Nanobody design against an Asgard ester cyclase

The binder covers a patch of the target where a helical face meets neighbouring loops and strands, with hydrophobic side chains lying among acidic and polar ones. The target is an ester cyclase from the Asgard group, possibly a single domain of it, and the binder is a 114-residue nanobody. All structures and outcomes here are computed predictions, not measurements.

Target sequence: MTNKKYQDLVREMYIAFNNRDWDGWTKYFDDKTIDYVPSLKEPLIGRKIIRENNKEFVKAIPNVKSEMTNIFGQDNWVCAQGIVTVTYVATKKSFRVPVCMIVKFEGDTVREIHEYFDQLSFQT

Starting nanobody: QVQLVESGGGLVQAEGSLRLSCLVSGDVKNSIFMGWYRQAPGKQREFVARILNYGVIDYADSVRGRFTISKDNSKKTLYLQMGSLQPEDTAVYYCRLYGDDDYWGQGTQVTVSS

Folding the sequences together gives this model.
Amino acid sequence: MTNKKYQDLVREMYIAFNNRDWDGWTKYFDDKTIDYVPSLKEPLIGRKIIRENNKEFVKAIPNVKSEMTNIFGQDNWVCAQGIVTVTYVATKKSFRVPVCMIVKFEGDTVREIHEYFDQLSFQT
Amino acid sequence: QVQLVESGGGLVQAEGSLRLSCLVSGDVKNSIFMGWYRQAPGKQREFVARILNYGVIDYADSVRGRFTISKDNSKKTLYLQMGSLQPEDTAVYYCRLYGDDDYWGQGTQVTVSS
């Protein structure tokens, strides 16, 4: 599978996130997929918990939107840069949070996700 | 084998403060959502506060501005700082850890007298 194809799969993930399509977000995950999140001491392991994590996040911040601003890659690695926009309903405060997601593929499967962002940006 | 042990409950006068602690032991892996719930006599257990993995904190409207949830990963401890306590806050307070699995502590009694 070419790196351009891997980049297309990551574009599908961004579209699924904004559509709240968690089956689409995790379409290429399996029970061994690892999600490294800066706010967590231990990574999330497996499609099930990664899907639930996104569901819980959107419950807390229902107006969240993710916009990809750049994508590139090499071999089985893809880097997606973007902006996560958060608007809290109760306070009407809005934040634009720069994020980076690095995805490692094995065949057609997402093996690793590495998330990079300043976790203080999501505090109200 | 995961265990959650709450402490810090007790009797306090209205407008007083208490700090609850929840010590987490065992291998929790994907059970990463941590929170506090409470149950008053004759009522259903209700949500109080939780910490999500991106640093997002969620409070019930009835406690927002009065209670503060926090955690210390090095001590594997979840905290609930309760201020401006009212008699309506009287309940058994439970620590919850969930995700792949769902764990509850045994609860700690908080009683707020007028």

Numbering runs sequentially along each chain and follows no antibody scheme. At the start, the binder's CDR1 lies along the target's Leu40, Leu44, Ile45 and Ile49 and reaches its Asn53 and Glu56. CDR2 extends toward the target's Val37, Phe57 and Phe117, and the binder's Arg50 forms a salt bridge with Glu56. Both chains have an Asn53. Every mutation is in the binder, and each round is compared with the template, meaning the best design so far.

Round 1. G55N+D58E changes two CDR2 residues: Gly55, which grazes the target's Ser39 and Gln123, and Asp58, which has no consistent partner. The pair scores above the starting design and becomes the template. Asn55 stays peripheral, adding a light touch on the target's Gln119, while Glu58 now rests against its Ala60. The binder's Leu52 loses contact with Glu56. Glutamate's extra methylene may supply useful reach, but the two mutations cannot be credited separately.

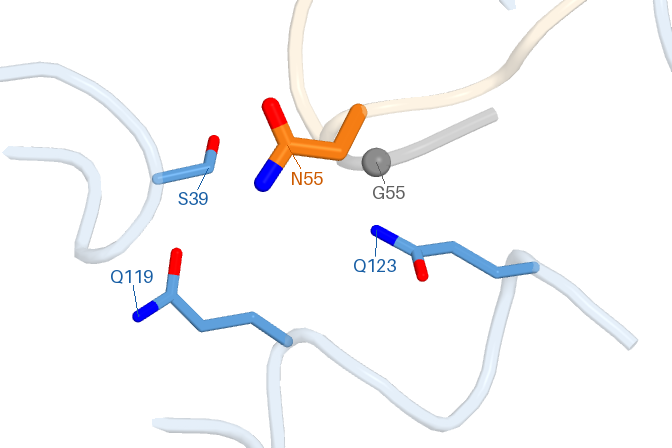
G55N near the target's Ser39, Gln119 and Gln123, with the old side chain gray, the new one orange and target residues blue. Each close-up shows one of several predicted models, with close polar atoms joined by dashes; the text goes by what most predictions agree on, which may be fewer bonds.

Round 2. N53Y+E58D also falls in CDR2. The binder's Asn53 hydrogen-bonds to the target's Ser39 and Asn53 and lies against Leu40, and Glu58 touches Ala60. The variant scores far below the template, and no reliable binding mode is predicted. Shortening residue 58 may forfeit the Ala60 contact, though the starting design managed with aspartate there. This round cannot tell whether one mutation or the combination is responsible.

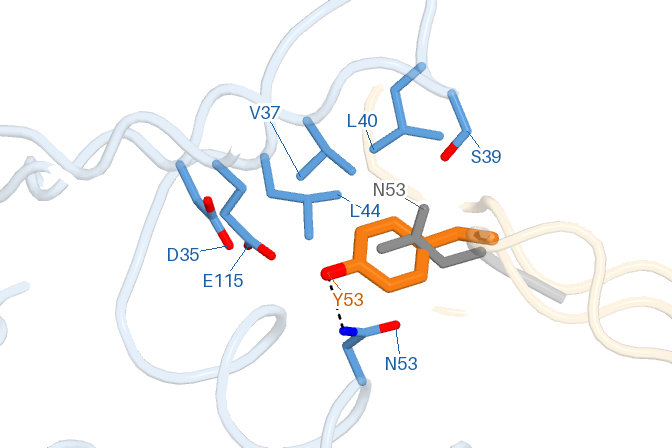
N53Y among the target's Val37, Ser39, Leu40, Leu44 and Asn53.

Round 3. Y54Q+V56A alters the middle of CDR2. Tyr54 sits among the target's Val37, Phe57, Glu115, Phe117 and Phe122, hydrogen-bonding to Asn53 and Glu115 and, through the backbone, to Ser39. Val56 leans on the target's Phe57 and Ile61. The result scores far below the template, with its placement uncertain. Both mutations remove nonpolar surface from the same hydrophobic region, a likely cause, although their shares are unknown.

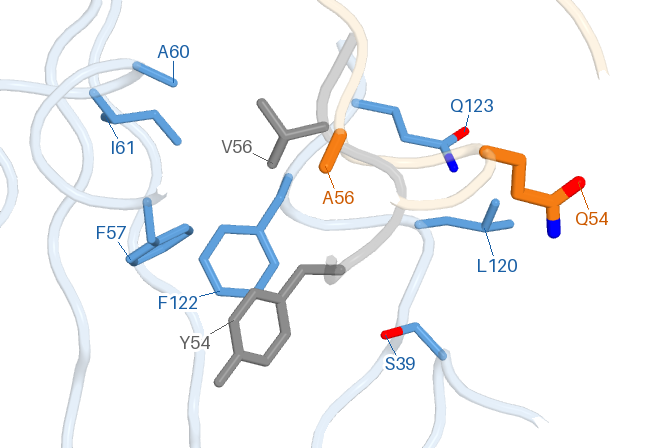
Y54Q+V56A overlaid on the template's pose, near the target's Ser39, Phe57, Ile61 and Phe122.

Round 4. N30Y+I32N moves to CDR1, where Asn30 hydrogen-bonds to the backbone of the target's Ile45 and contacts Ile49, and Ile32 meets the target's Leu40, Leu44 and Asn53. This pair scores far below the template and cannot be placed with confidence. Tyrosine probably cannot reproduce a short amide's backbone bond, and asparagine is a poor partner for leucines. Either could account for the loss.

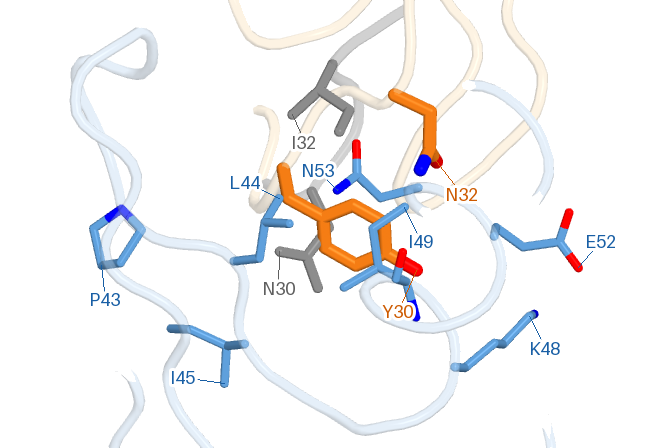
N30Y+I32N overlaid on the template's pose, beside the target's Leu44, Ile45, Ile49 and Asn53.

Round 5. E58F puts an aromatic ring in place of the CDR2 glutamate that touches the target's Ala60. It scores far below the template, leaving no dependable complex to inspect. Aspartate and glutamate have both been accommodated here, so the position may prefer a polar or acidic group, perhaps because the target's Lys59 is nearby. The single Ala60 contact hardly explains so large a drop.

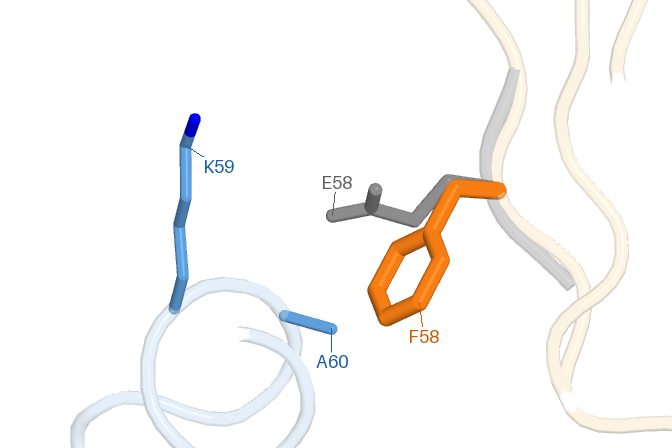
E58F overlaid on the template's pose, next to the target's Lys59 and Ala60.

Round 6. D100E lengthens a CDR3 residue that only skims the target's Lys48 and Ile49. The variant scores about level with the template, which is retained. Glu100 still brushes Ile49 and gains nothing else. Keeping the charge at the rim of the interface apparently changes little.

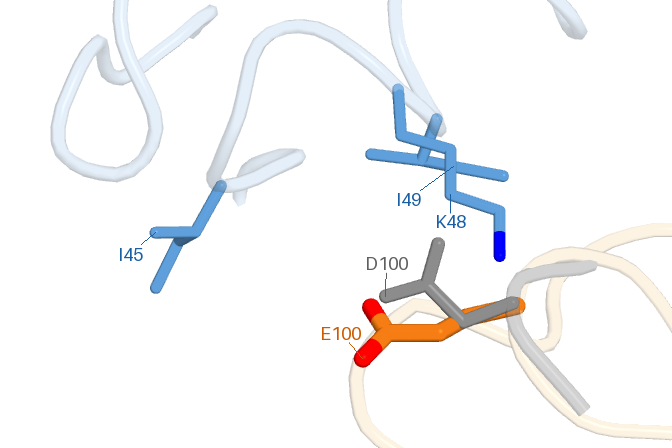
D100E near the target's Ile45, Lys48 and Ile49.

Round 7. I32V trims one carbon from the CDR1 residue lying against the target's Leu40, Leu44 and Asn53. It scores about the same as the template and is not carried forward. Val32 keeps both leucines but gives up Asn53, and the binder's framework residue Asn73 picks up the target's Lys41. A slightly smaller branched hydrophobe seems to do the same job.

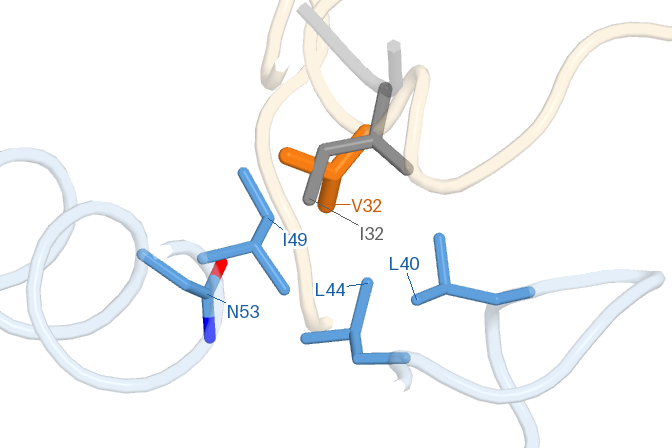
I32V beside the target's Leu40, Leu44, Ile49 and Asn53.

Round 8. F33N replaces the CDR1 ring that rests on the target's Asn53 and Glu56 with a small amide. The mutation scores far below the template, and the prediction settles on no clear pose. Asparagine may be too short to occupy this space usefully, but without a credible structure the cause remains open.

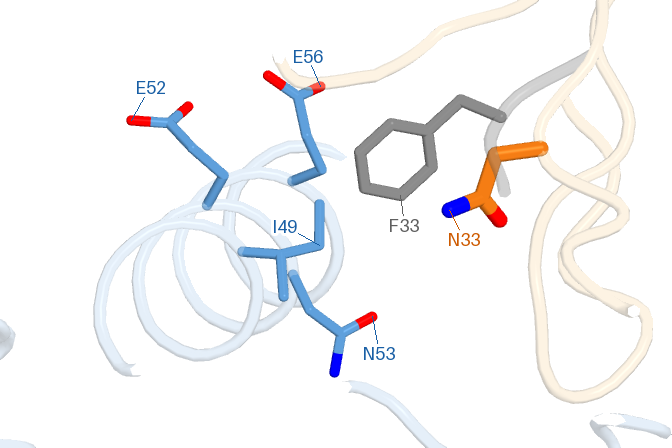
F33N overlaid on the template's pose, facing the target's Ile49, Glu52, Asn53 and Glu56.

Round 9. F33E exchanges the same ring, in contact with the target's Asn53 and Glu56, for a carboxylate. It scores far above the template and takes its place. Glu33 lies close to the target's Glu56, a pairing of like charges that would ordinarily repel, so its own contacts do not explain the gain. Its neighbours rearrange, however. The binder's Ile32 leaves Leu40 and Leu44 for the target's Glu52 and Glu56, Leu52 regains Glu56, and the binder's Asn53 loses its bond to Ser39. The benefit may come from this reseating against the helix. Since asparagine fares so badly, simply removing the ring is not enough.

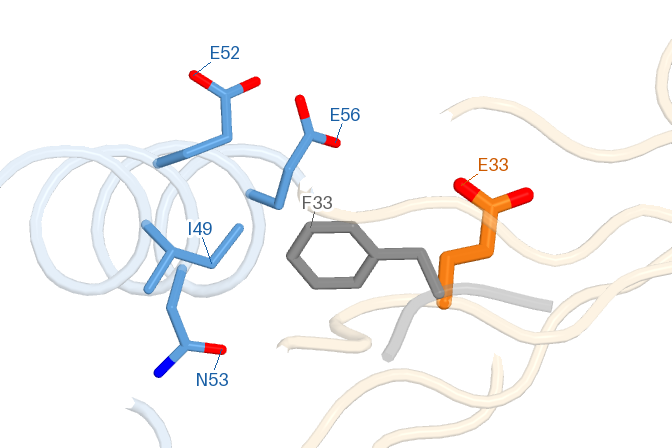
F33E facing the target's Ile49, Glu52, Asn53 and Glu56.

Round 10. I32H mutates the CDR1 residue that now contacts the target's Ile49, Glu52, Asn53 and Glu56. The variant scores far below the template and has no trustworthy docking position. Although several of those partners are polar, a flat imidazole probably fits between them less well than a branched aliphatic group. That reading agrees with the tolerance of valine and with the drop when asparagine was one of two mutations.

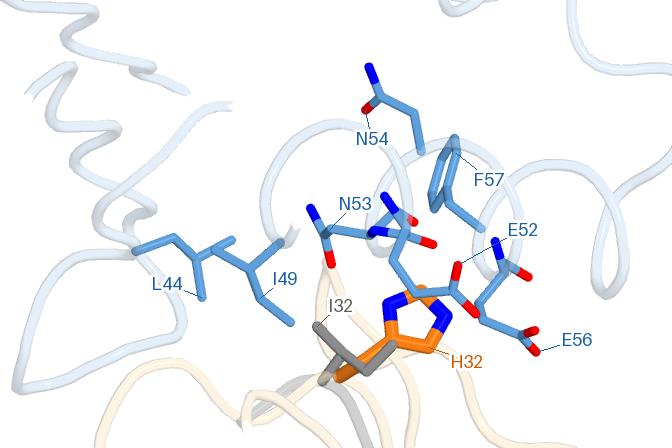
I32H overlaid on the template's pose, among the target's Ile49, Glu52, Asn53 and Glu56.

Round 11. Y54H+G99S combines a CDR2 mutation with one in CDR3. Tyr54 still occupies the site formed by the target's Val37, Phe57, Glu115, Phe117 and Phe122, whereas Gly99 only grazes Ile49. The pair scores below the template. His54 retains Val37, Phe57, Phe117 and the hydrogen bonds to Ser39 and Glu115, but loses Phe122 and the bond to the target's Asn53. Ser99 remains marginal, and the binder's Ile32 slips off Glu56. The smaller ring probably fills the site less completely, though serine may also contribute to the loss.

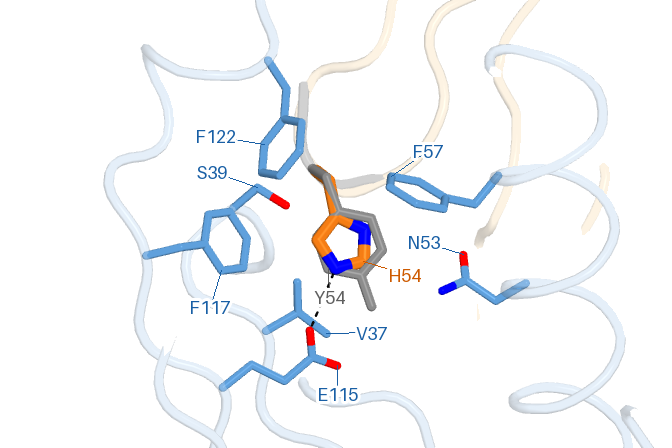
Y54H among the target's Val37, Phe57, Glu115, Phe117 and Phe122.

Round 12. N53Y is tried alone, replacing a CDR2 asparagine that now touches the target's Leu40 and hydrogen-bonds to the target's Asn53. It scores above the template and is carried forward. Tyr53 spreads across the target's Val37, Leu40, Leu44 and Asn53 and hydrogen-bonds to the backbone of Glu42. The binder's Ile32 recovers Leu44 while releasing Glu56, and Tyr54 loses its backbone bond to Ser39. Tyrosine appears to suit this loop by covering its hydrophobic side chains while offering a hydroxyl to the main chain. Round 2 had the same tyrosine alongside Phe33 and Asp58, so either difference could underlie the opposite outcome.

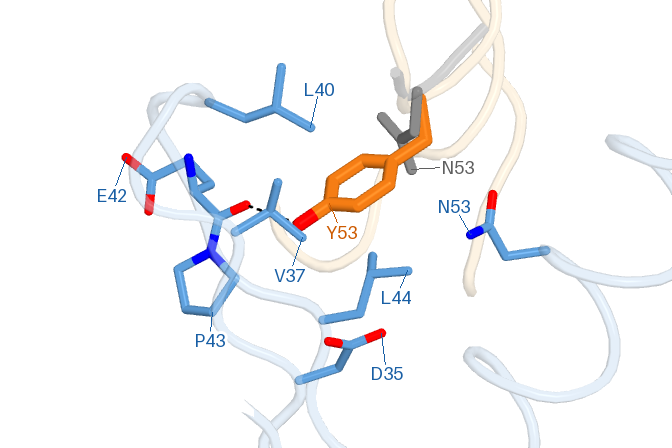
N53Y with the target's Val37, Leu40, Glu42, Leu44 and Asn53.

Round 13. N55R puts a long, positively charged side chain at a CDR2 position that makes only glancing contact with the target's Leu40. It scores far below the template, with no convincing pose. So light a contact does not account for the result. Glycine and asparagine both readily adopt the backbone angles of tight turns, and arginine may disturb the loop that presents Tyr53 and Tyr54.

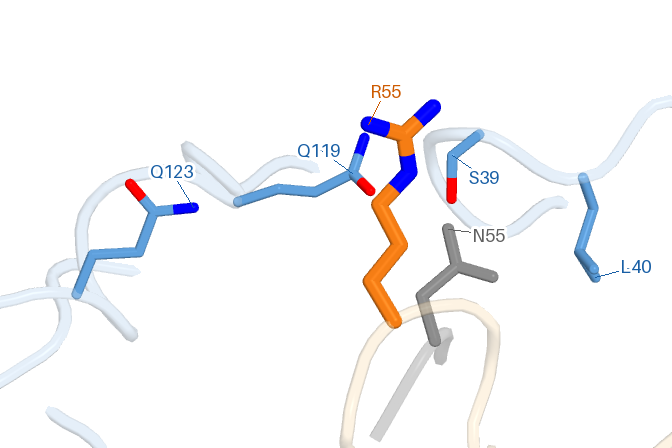
N55R near the target's Ser39, Leu40, Gln119 and Gln123.

Round 14. G99L adds a hydrophobic side chain in CDR3, where glycine just brushes the target's Ile49. The variant scores far below the template, and its position on the target is unresolved. Leucine is chemically a reasonable partner for isoleucine, so the likelier problem is lack of room or a backbone shape that needs glycine.

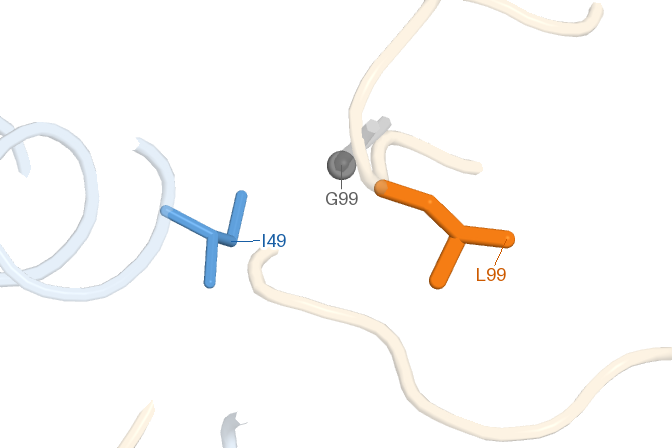
G99L overlaid on the template's pose, next to the target's Ile49.

Round 15. G99D gives the same glycine, at the edge of the target's Ile49, a short acidic side chain. This scores far below the template, again without a reliable complex. Leucine and aspartate differ sharply in chemistry, and serine also appeared in a losing pair, which suggests that the position favors having no side chain.

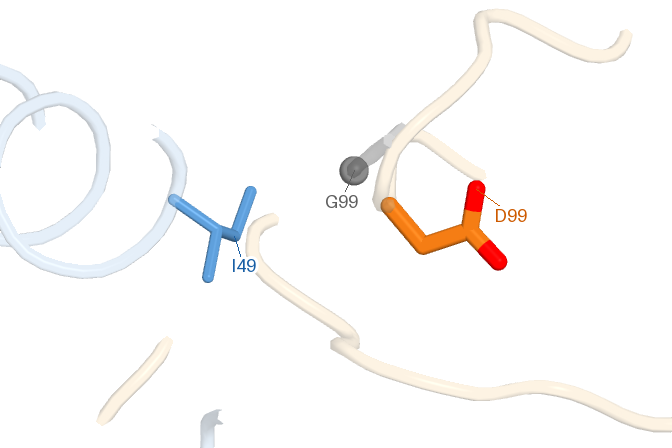
G99D overlaid on the template's pose, next to the target's Ile49.

Round 16. N30H+D100M changes CDR1 and CDR3 together. Asn30 holds its hydrogen bond to the backbone of the target's Ile45 and its contact with Ile49, while Asp100 only skirts Ile49. The pair scores far below the template, and no pose is well supported. As in round 4, a ring at position 30 may break the backbone bond, but removing the charge at position 100 could also matter.

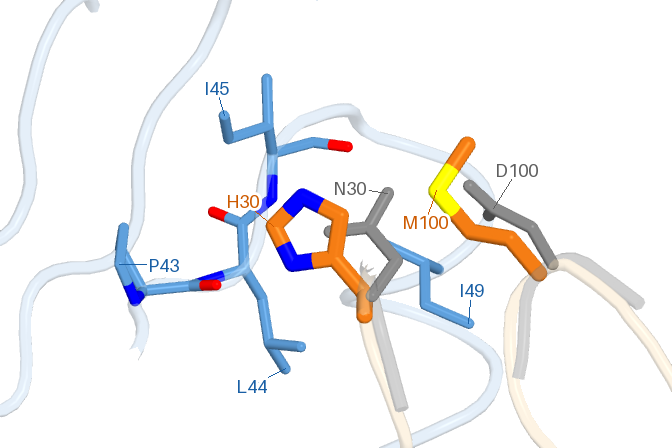
N30H+D100M overlaid on the template's pose, near the target's Pro43, Leu44, Ile45 and Ile49.

The best design is the template from round 12, carrying F33E+N53Y+G55N+D58E. It scores far above the starting nanobody, and its interface is predicted with confidence.

Final nanobody: QVQLVESGGGLVQAEGSLRLSCLVSGDVKNSIEMGWYRQAPGKQREFVARILYYNVIEYADSVRGRFTISKDNSKKTLYLQMGSLQPEDTAVYYCRLYGDDDYWGQGTQVTVSS

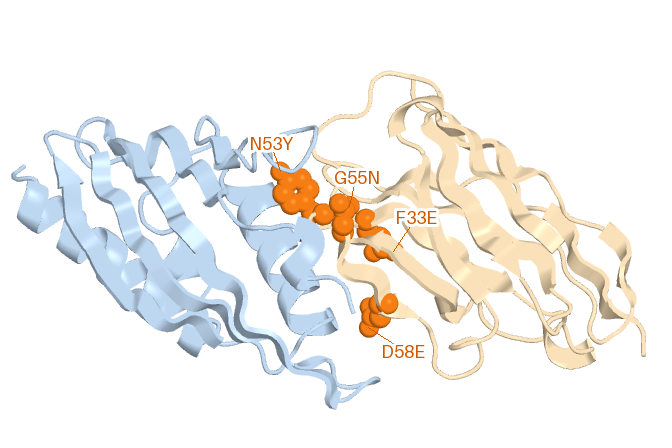
The final complex, with the target pale blue, the binder pale orange and the side chains that differ from the start as orange spheres.

The predictions favor an interface built around two CDR2 tyrosines. Tyr53 covers the target's Val37, Leu40 and Leu44 and bonds to the Glu42 backbone, while Tyr54 lies against Phe57 and Phe117 and bonds to Glu115. Beside them, the binder's Val56 supplies nonpolar contact with Phe57 and Ile61, and Glu58 reaches Ala60. The binder's Arg50 and Leu52 engage the target's Glu56, and its Tyr98 bonds to Glu52, though none of these three has been varied. In CDR1, the predictions favor a branched aliphatic residue at 32 and glutamate at 33, despite the nearby like charge. Asn30 is worth keeping for its bond to the Ile45 backbone, although it has only been mutated in pairs.

The same predictions argue against histidine at 32, asparagine at 33, arginine at 55, phenylalanine at 58 and added side chains at 99, and, less directly, against shrinking 54 and 56. Positions that make little contact with this target are not necessarily free to change, and a mutation that loses as part of a pair can deserve a separate test on a later template.